# Mutational analysis of a minibinder against FliJ

The target is the flagellar export protein FliJ from Sphingomonas.

Target sequence: MKTPYDTALRVTDRQLDQVRAAIGHAIEELQRVELAQRAIDAAMRRESAASGSDHRLLTEHFFVRARADRQRLRERRALAHAQLEDLRRQAVDCYGSRTAIENAADSFREEALRVEATAEQMATDDRIGARAGRLRRASPRP

Starting binder sequence: MSSSSSLSDEERRRKARVIEKHMTRMKAIIEKLEKMVSPSGPEGIEEMKREYEEMKKEYEELKKQ

This is the structural model for those sequences.
């Protein structure tokens, strides 16, 4: 049954799909950052072990670069994490709105059925009243 | 004074209350969804506003007596 809420459900479903897709992208970014962090940490451990056994293999350039990359990854992680938190709040809001709109649509359908049933009862009563009205016209009272 | 021909008066009042309830809900929904929708995607919102205005016209007709 068509309701005045059908367009609102479509808009809300589209918004929810957009939020879900954005959440998926933020999770993928966090996973990429975590893998890159583990790789840098492992590379720093390997280079430190090599340097500890022979100090001539120390490369200042490697560790400067590795620390800079690790800092950039922390910044990426912080941004993705903040975006994911915001998207989670948007998802909760979207689900709440969708549920409220669904309930409103259900209420509308229930009321439409009650109105239809009442109209059928009143049509029956009007047939009875039309008969009574014919009797009143035939014998009007002062 | 009170209308003895108001066999449909109670029906009109009931229908007006139902429409008013849905108008109130739709207005709140429109306002909330406008805050969520980007400026580049307003078509669904404008359709909802047109539907709201149609309900408002019906409500105002029922309130005329």
């Amino acid at each position: 049954m068509k309701t005045p809420y059908d367009t609102a459900l479509r808009v809300t479903d589209r918004q929810l799909d957009q939020v879900r897709a954005a959440i998926g992208h933020a999770i993928e970014e966090l996973q990429r950052v975590e893998l890159a962090q583990r790789a840098i940490d492992a590379a720093m451990r390997r280079e430190s072990a090599a340097s500890g056994s022979d100090h001539r293999l120390l490369t200042e350039h490697f560790f400067v670069r590795a620390r800079a990359d690790r800092q950039r990854l922390r910044e990426r992680r912080a941004l993705a994490h903040a975006q994911l938190e915001d998207l989670r709040r948007q998802a909760v809001d979207c689900y709440g709105s969708r549920t409220a709109i669904e309930n409103a649509a259900d209420s509308f359908r229930e009321e439409a059925l009650r109105v239809e049933a009442t109209a059928e009862q009143m049509a029956t009563d009007d047939r009875i009243g039309a008969r009574a009205g014919r009797l009143r016209r035939a014998s009007p009272r002062p | 004074m009170s209308s003895s021909s108001s066999l449909s008066d109670e029906e009109r009042r009931r229908k007006a209350r139902v429409i008013e309830k849905h108008m109130t809900r739709m207005k709140a929904i429109i306002e909330k969804l406008e805050k969520m929708v980007s400026p580049s995607g307003p078509e669904g919102i404008e359709e909802m506003k047109r539907e709201y205005e149609e309900m408002k016209k019906e409500y105002e007709e029922l309130k005329k007596q």

All structures and effects on binding are computed rather than measured, with each outcome reflecting how a predicted interface was judged.

## 1. Glu51Arg

Glu51Arg is predicted to be deleterious. In the binder's second helix, Glu51 hydrogen-bonds to target Thr7, whereas arginine gives up that bond and lies against target Pro4. The charge reversal may be poorly suited to a stretch of FliJ that already carries several basic residues.

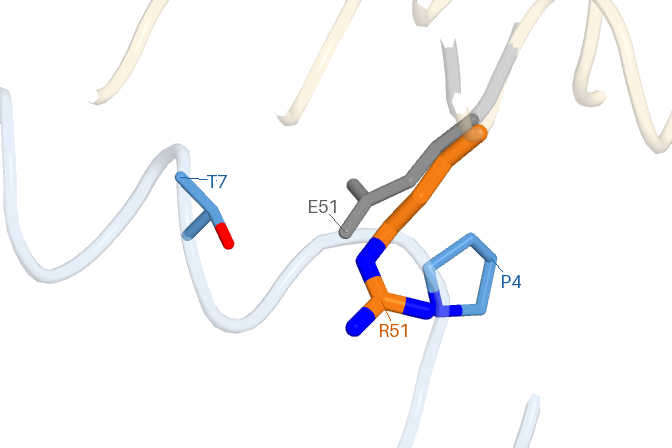
Glu51Arg near target Pro4 and Thr7, with the old side chain in gray, the new one in orange and target residues in blue. These views use one predicted model apiece and draw its polar contacts as dashes; the description keeps to bonds found in a majority of the models.

## 2. Arg25Met + Ile45Leu + Glu47Arg

Arg25Met + Ile45Leu + Glu47Arg is expected to be a weaker binder than the parent sequence. Binder position 25 still rests on target Tyr5, and position 45 still grazes target Val11. At position 47, a salt bridge with target Arg10 gives way to two neighboring positive charges, a plausible but unisolated source of the loss.

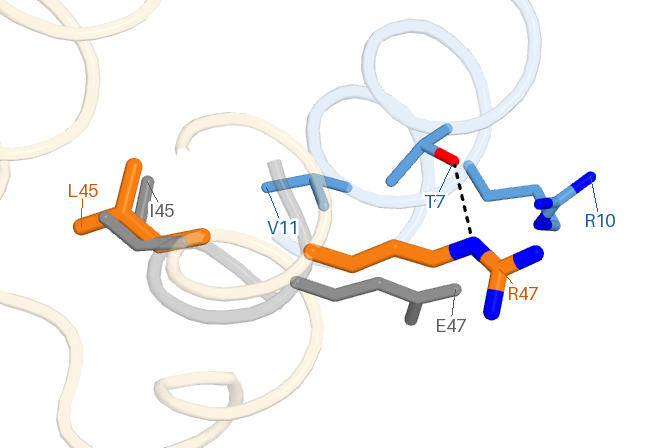
Glu47Arg and Ile45Leu with target Thr7, Arg10 and Val11.

## 3. Glu11Ala

Glu11Ala is computed to be favorable, and this mutant becomes the parent sequence. Glu11, in the binder's first helix, has no stable partner, and alanine only brushes target Met122. Further along, binder Lys21 and His22 gain packing against target Glu111 and Ser107, respectively. Removing an unpaired negative charge near an acidic stretch of FliJ may matter more than alanine's own contact.

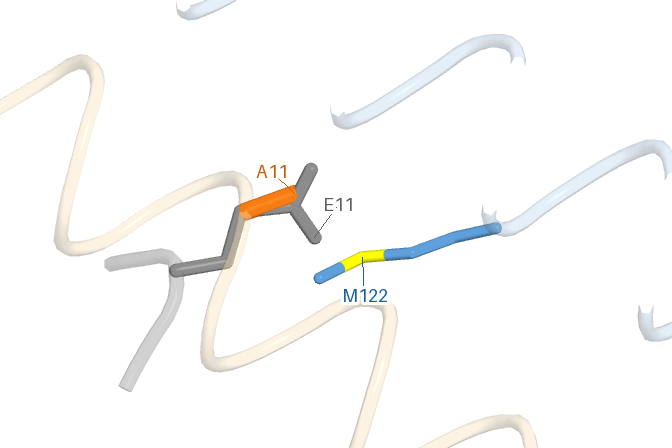
Glu11Ala beside target Met122.

## 4. Arg25Met + Lys32Tyr + Met48Trp

Arg25Met + Lys32Tyr + Met48Trp is predicted to be strongly deleterious. The binder can no longer be placed reliably, so its new contacts are unknown. In the parent sequence, Met48 fits against target Thr7, Ala8 and Val11. A rigid indole may be too bulky there, although the other two mutations could contribute.

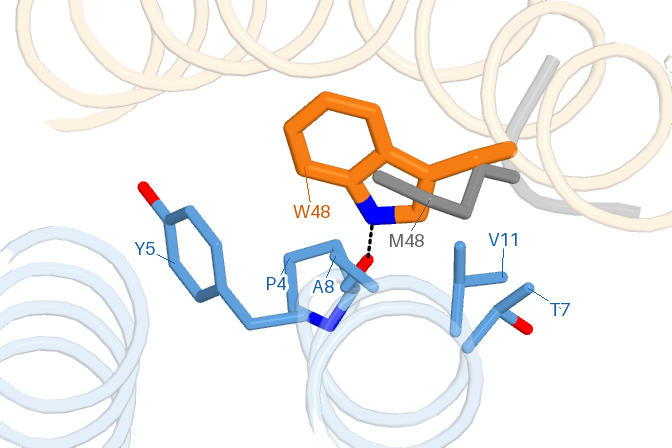
Met48Trp with target Pro4, Tyr5, Thr7, Ala8 and Val11.

## 5. Ser4Glu + Ile45Thr + Glu47His

The computed effect of Ser4Glu + Ile45Thr + Glu47His is unfavorable. Binder positions 4 and 45 lose faint contacts with target Asp126 and Val11. His47 hydrogen-bonds to target Thr7 but lacks the salt bridge to target Arg10, and binder Glu51 loses its own bond to that threonine. These losses cannot be weighed separately.

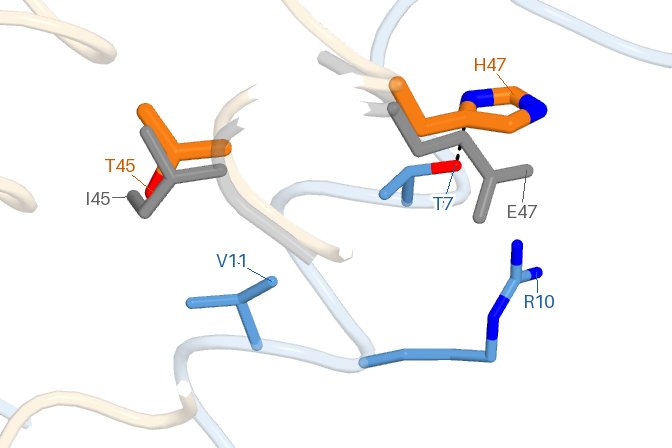
Glu47His and Ile45Thr with target Thr7, Arg10 and Val11.

## 6. Ser4Asn + Val37Thr + Glu51Trp

Ser4Asn + Val37Thr + Glu51Trp is predicted to be neutral and is not retained. Trp51 trades the hydrogen bond to target Thr7 for packing against target Thr3, Pro4 and Phe108, while Asn4 and Thr37 make no lasting contact. The binder shifts, gaining contacts with target Ala104 and Ser97 but losing its salt bridge to target Glu111 and a hydrogen bond to target Tyr5. Gains and losses appear to cancel.

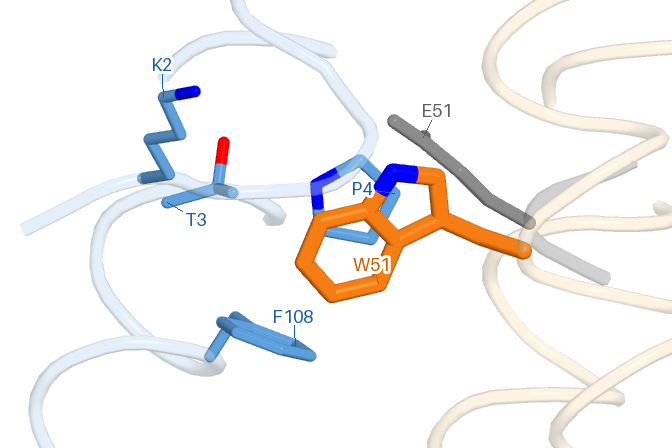
Glu51Trp near target Lys2, Thr3, Pro4 and Phe108, with the old binder overlaid on the new pose.

## 7. Arg14Tyr + Lys32Phe + Glu47Tyr

A weaker binder is expected from Arg14Tyr + Lys32Phe + Glu47Tyr. Tyr14 hydrogen-bonds to target Arg114, and Phe32 covers target Asp93, Cys94 and Ser97. However, Tyr47 cannot form the salt bridge to target Arg10, binder Glu51 loses its hydrogen bond, and binder Lys21 and His22 lose some packing. The added aromatic surface apparently fails to compensate.

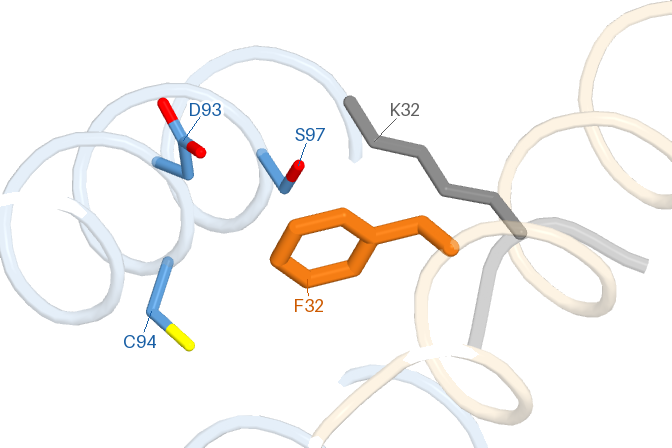
Lys32Phe with target Asp93, Cys94 and Ser97.

## 8. Val18Phe + Met26Leu + Gly44Glu

Val18Phe + Met26Leu + Gly44Glu is predicted to be beneficial, and all three mutations are carried forward. In the first helix, Val18 reaches only target Glu111, whereas the broad phenylalanine ring also meets target Phe108, Ala112 and Val115. Leu26 preserves the contact with target Tyr5.

In the second helix, Glu44 fills space left by glycine, lying along target Thr7 and Val11 and forming a salt bridge with target Arg14. Binder Glu51 moves from target Thr7 to Pro4. Both the nonpolar burial and the new charge pair could underlie the gain.

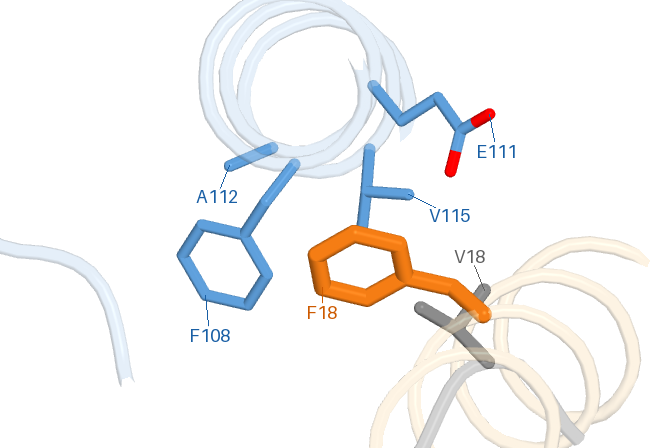
Val18Phe with target Phe108, Glu111, Ala112 and Val115.

## 9. Leu33Ile

Leu33Ile is computed to be neutral, leaving the parent sequence unchanged. The branched side chain keeps leucine's contact with target Ala8 but not with Val11. New packing of binder Arg25 against target Ala104, and of binder Leu26 against target Pro4, may offset this.

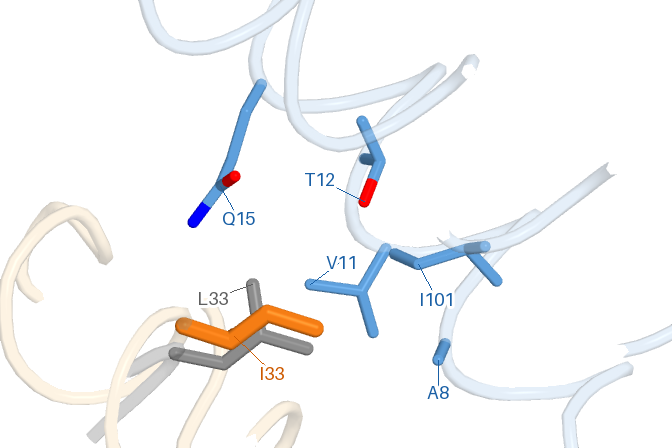
Leu33Ile among target Ala8, Val11, Thr12, Gln15 and Ile101.

## 10. Leu7Phe + Leu33Pro + Glu47Asp

The prediction for Leu7Phe + Leu33Pro + Glu47Asp is deleterious. Phe7, in a binder loop, keeps target Met122 and adds Asp125. Pro33 loses target Ala8 and Val11 and may distort the first helix, since proline lacks a backbone hydrogen-bond donor. Asp47, one carbon shorter than glutamate, no longer bonds to target Thr7 or Arg10, and binder Lys32 loses its hydrogen bond to target Ser97.

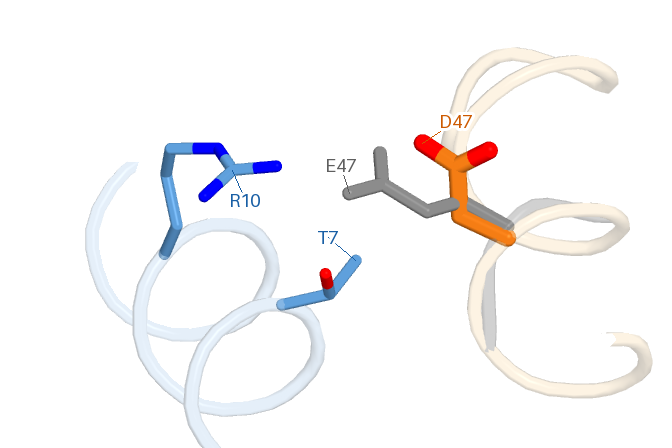
Glu47Asp with target Thr7 and Arg10.

## 11. Arg25Tyr + Val37Ser + Glu47Gln

Arg25Tyr + Val37Ser + Glu47Gln is expected to bind much like the parent sequence and is set aside. Tyr25 rests on target Tyr5 as arginine does, and Ser37 drops a marginal contact with target Gln15. Gln47 keeps the hydrogen bond to target Thr7 without the bridge to Arg10, suggesting that this charge pair is dispensable here.

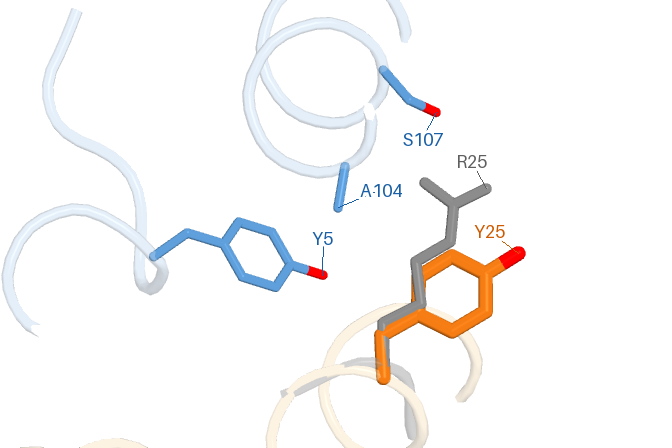
Arg25Tyr with target Tyr5, Ala104 and Ser107.

## 12. Glu10Gly + Arg14Ile + Gly41Phe

Glu10Gly + Arg14Ile + Gly41Phe is computed to be favorable and becomes the parent sequence. Binder Ile14 replaces a hydrogen bond to target Thr118 with nonpolar packing against target Val115 and Met122. Gly10 removes an unpaired acid and lightly contacts the same methionine.

In the loop between the binder's helices, Gly41 hardly reaches FliJ, but Phe41 spreads over target Val11, Arg14, Gln15 and Gln18, whose side-chain carbons can support a ring. Added burial at two separate sites probably helps, although no mutation is tested alone.

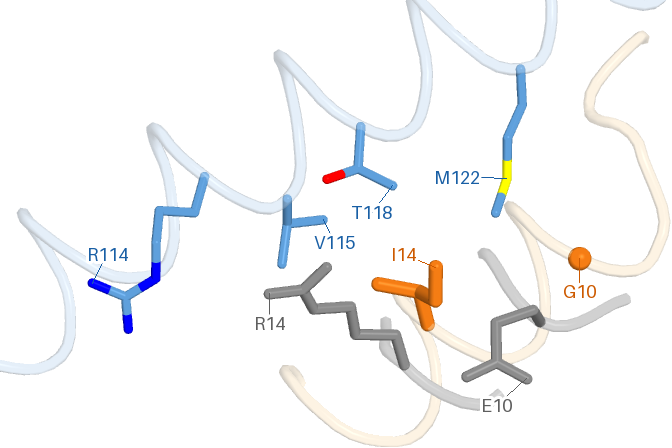
Arg14Ile and Glu10Gly with target Arg114, Val115, Thr118 and Met122.

## 13. Phe18Leu + Glu44Met + Met48Phe

Phe18Leu + Glu44Met + Met48Phe is expected to be a much weaker binder. Leu18 and Phe48 keep their predecessors' partners, though perhaps with a poorer fit, while Met44 loses the salt bridge to target Arg14. Binder Ile14, Phe41 and Glu47 each lose an interaction as others form elsewhere. The contacts do not fully explain so large a drop.

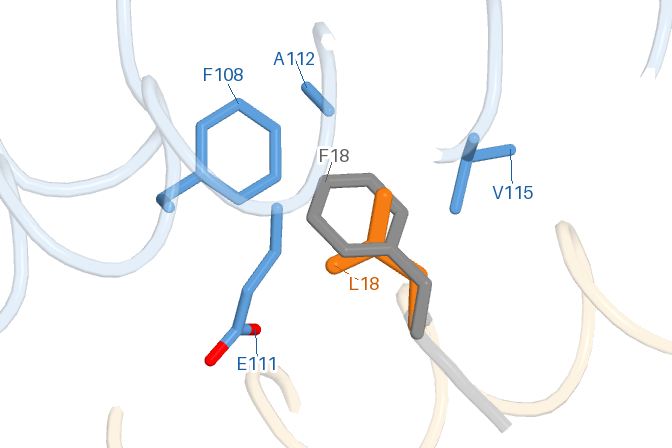
Phe18Leu with target Phe108, Glu111, Ala112 and Val115.

## 14. Ser8Pro + Arg25His + Phe41Trp

A neutral effect is predicted for Ser8Pro + Arg25His + Phe41Trp, so the parent sequence stands. Pro8 turns glancing contacts into packing against target Met122, Ala123 and Asp126, and Trp41 hydrogen-bonds to target Gln15. His25 keeps target Tyr5 but loses Ala104, and binder Lys21 loses packing against target Glu111, possibly balancing the gains.

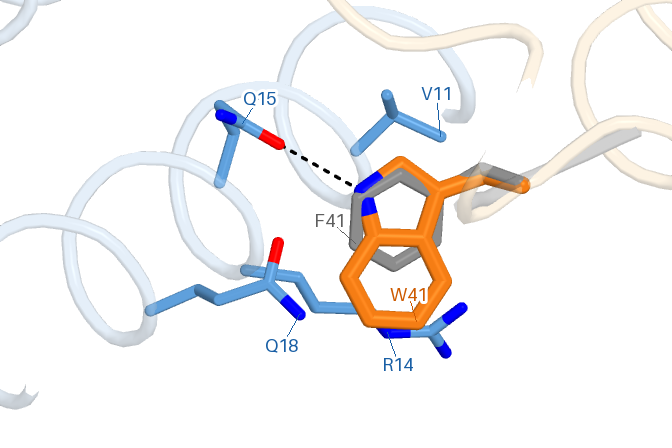
Phe41Trp with target Val11, Arg14, Gln15 and Gln18.

## 15. Ser8Thr + Lys15Arg + Glu51Val

Ser8Thr + Lys15Arg + Glu51Val is computed to make little difference and is not kept. Thr8 sits more firmly on target Met122 than serine does. Arg15 and Val51 preserve contacts with target Val115 and Pro4, respectively, and neither nonpolar partner requires a particular charged group.

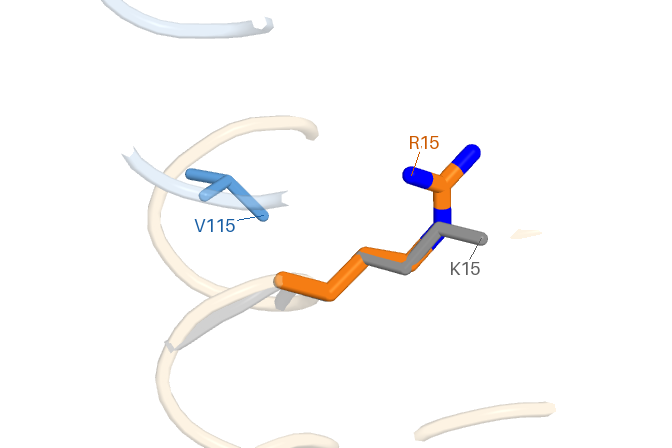
Lys15Arg beside target Val115.

## 16. Phe41Trp

On its own, Phe41Trp is predicted to be neutral, and phenylalanine stays. The indole covers target Val11 and Arg14 but no longer Gln15 or Gln18. Either ring appears adequate at this loop position, with no benefit from extra size.

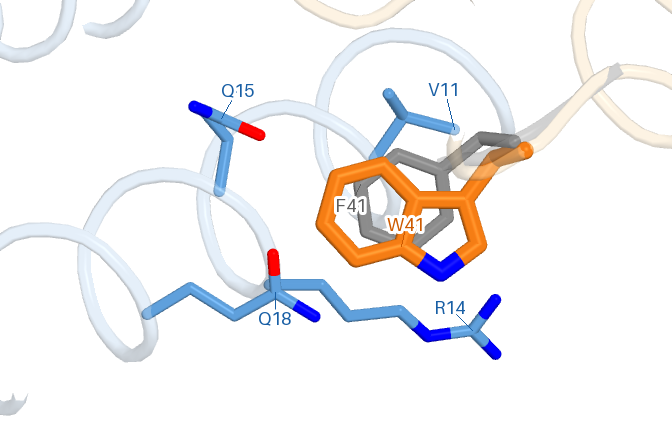
Phe41Trp near target Val11, Arg14, Gln15 and Gln18.

## 17. Glu47Val

The Glu47Val mutant is expected to be a comparable binder and is not adopted. Valine remains against target Thr7 but loses both the hydrogen bond to it and the salt bridge to target Arg10. These polar bonds seem to add little in this parent sequence, which cautions against blaming earlier losses on position 47 alone.

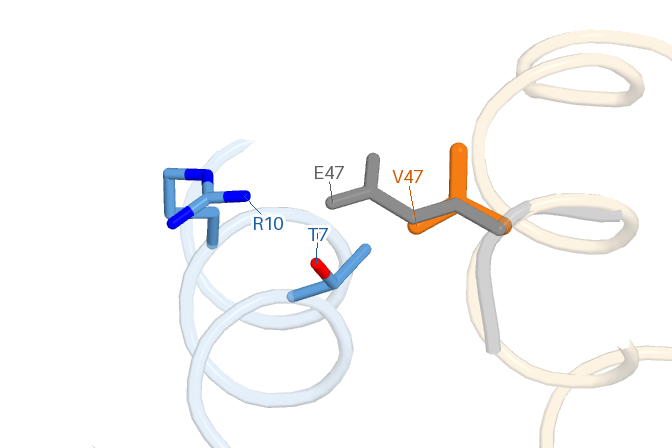
Glu47Val with target Thr7 and Arg10.

## 18. Lys15Arg

Lys15Arg alone is computed to be neutral, so lysine remains. Both side chains lie against target Val115, presumably through their aliphatic stems, and the charge is unchanged.

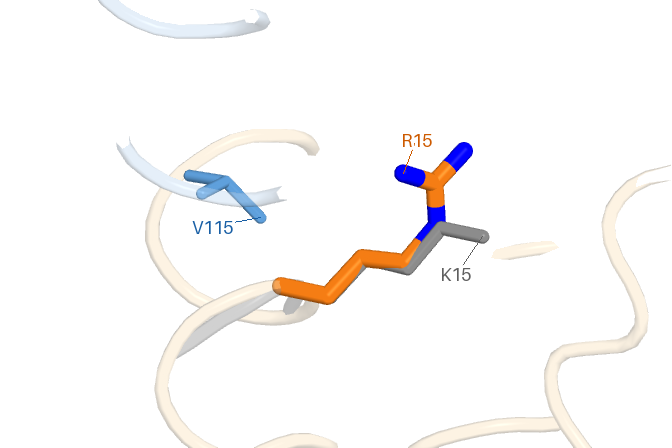
Lys15Arg with target Val115.

## 19. Gly10Tyr + Ala11Val + Glu51Ala

Gly10Tyr + Ala11Val + Glu51Ala is predicted to be neutral and is not carried forward. Tyr10 and Val11 both gain packing against target Met122, but binder Ile14 loses it, so the mutant may simply redistribute coverage of one methionine. Ala51 no longer reaches target Pro4.

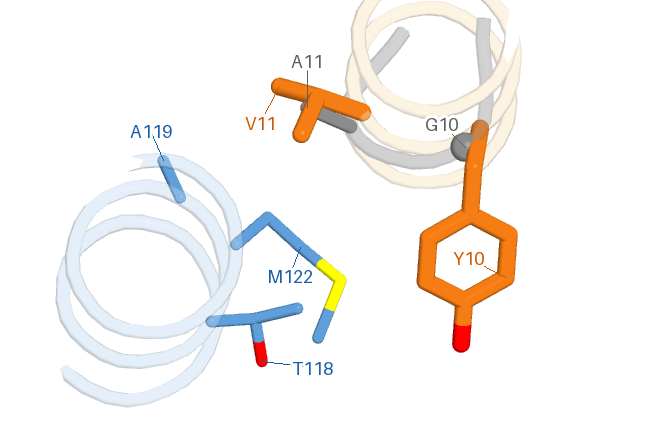
Ala11Val and Gly10Tyr with target Thr118, Ala119 and Met122.

## The final design and what FliJ favors

The best design is mutant 12, which carries Glu10Gly + Glu11Ala + Arg14Ile + Val18Phe + Met26Leu + Gly41Phe + Gly44Glu. Its interface is modelled with confidence, and it is expected to be a much stronger binder than the starting sequence.

Final sequence: MSSSSSLSDGARRIKARFIEKHMTRLKAIIEKLEKMVSPSFPEEIEEMKREYEEMKKEYEELKKQ

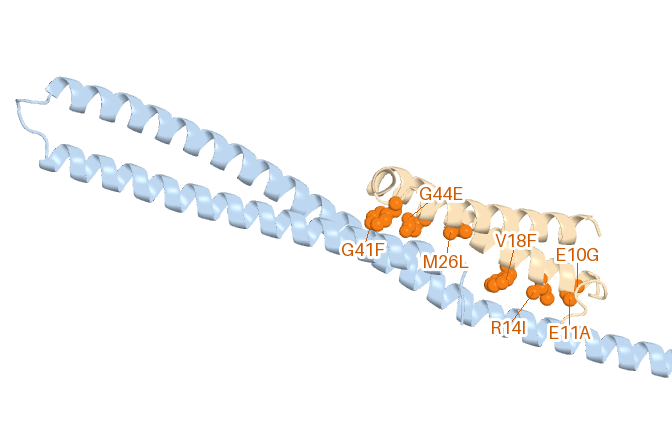
The final complex, with the target in pale blue, the binder in pale orange and side chains that differ from the start as orange spheres.

The predictions favor nonpolar coverage of the target helix from Phe108 to Met122, with alanine rather than an acid at binder position 11, an aliphatic residue at 14 and an aromatic ring at 18. Around target Val11 and Arg14, they favor a ring at binder position 41 and glutamate at 44. Of these gains, only Glu11Ala is isolated. Between the two sites, binder His22, Arg25, Leu26 and Ile29 surround target Tyr5, while binder Lys21 and His22 bond to target Glu111.

Binder position 15 accepts lysine or arginine, position 33 leucine or isoleucine, and position 47 can do without its salt bridge in the later parent sequences. Position 51 tolerates varied residues, but arginine is disfavored. On the evidence of combined mutants only, the predictions also argue against proline at 33, a positive charge facing target Arg10 and, above all, an aromatic replacement for Met48, which appears in both of the largest losses.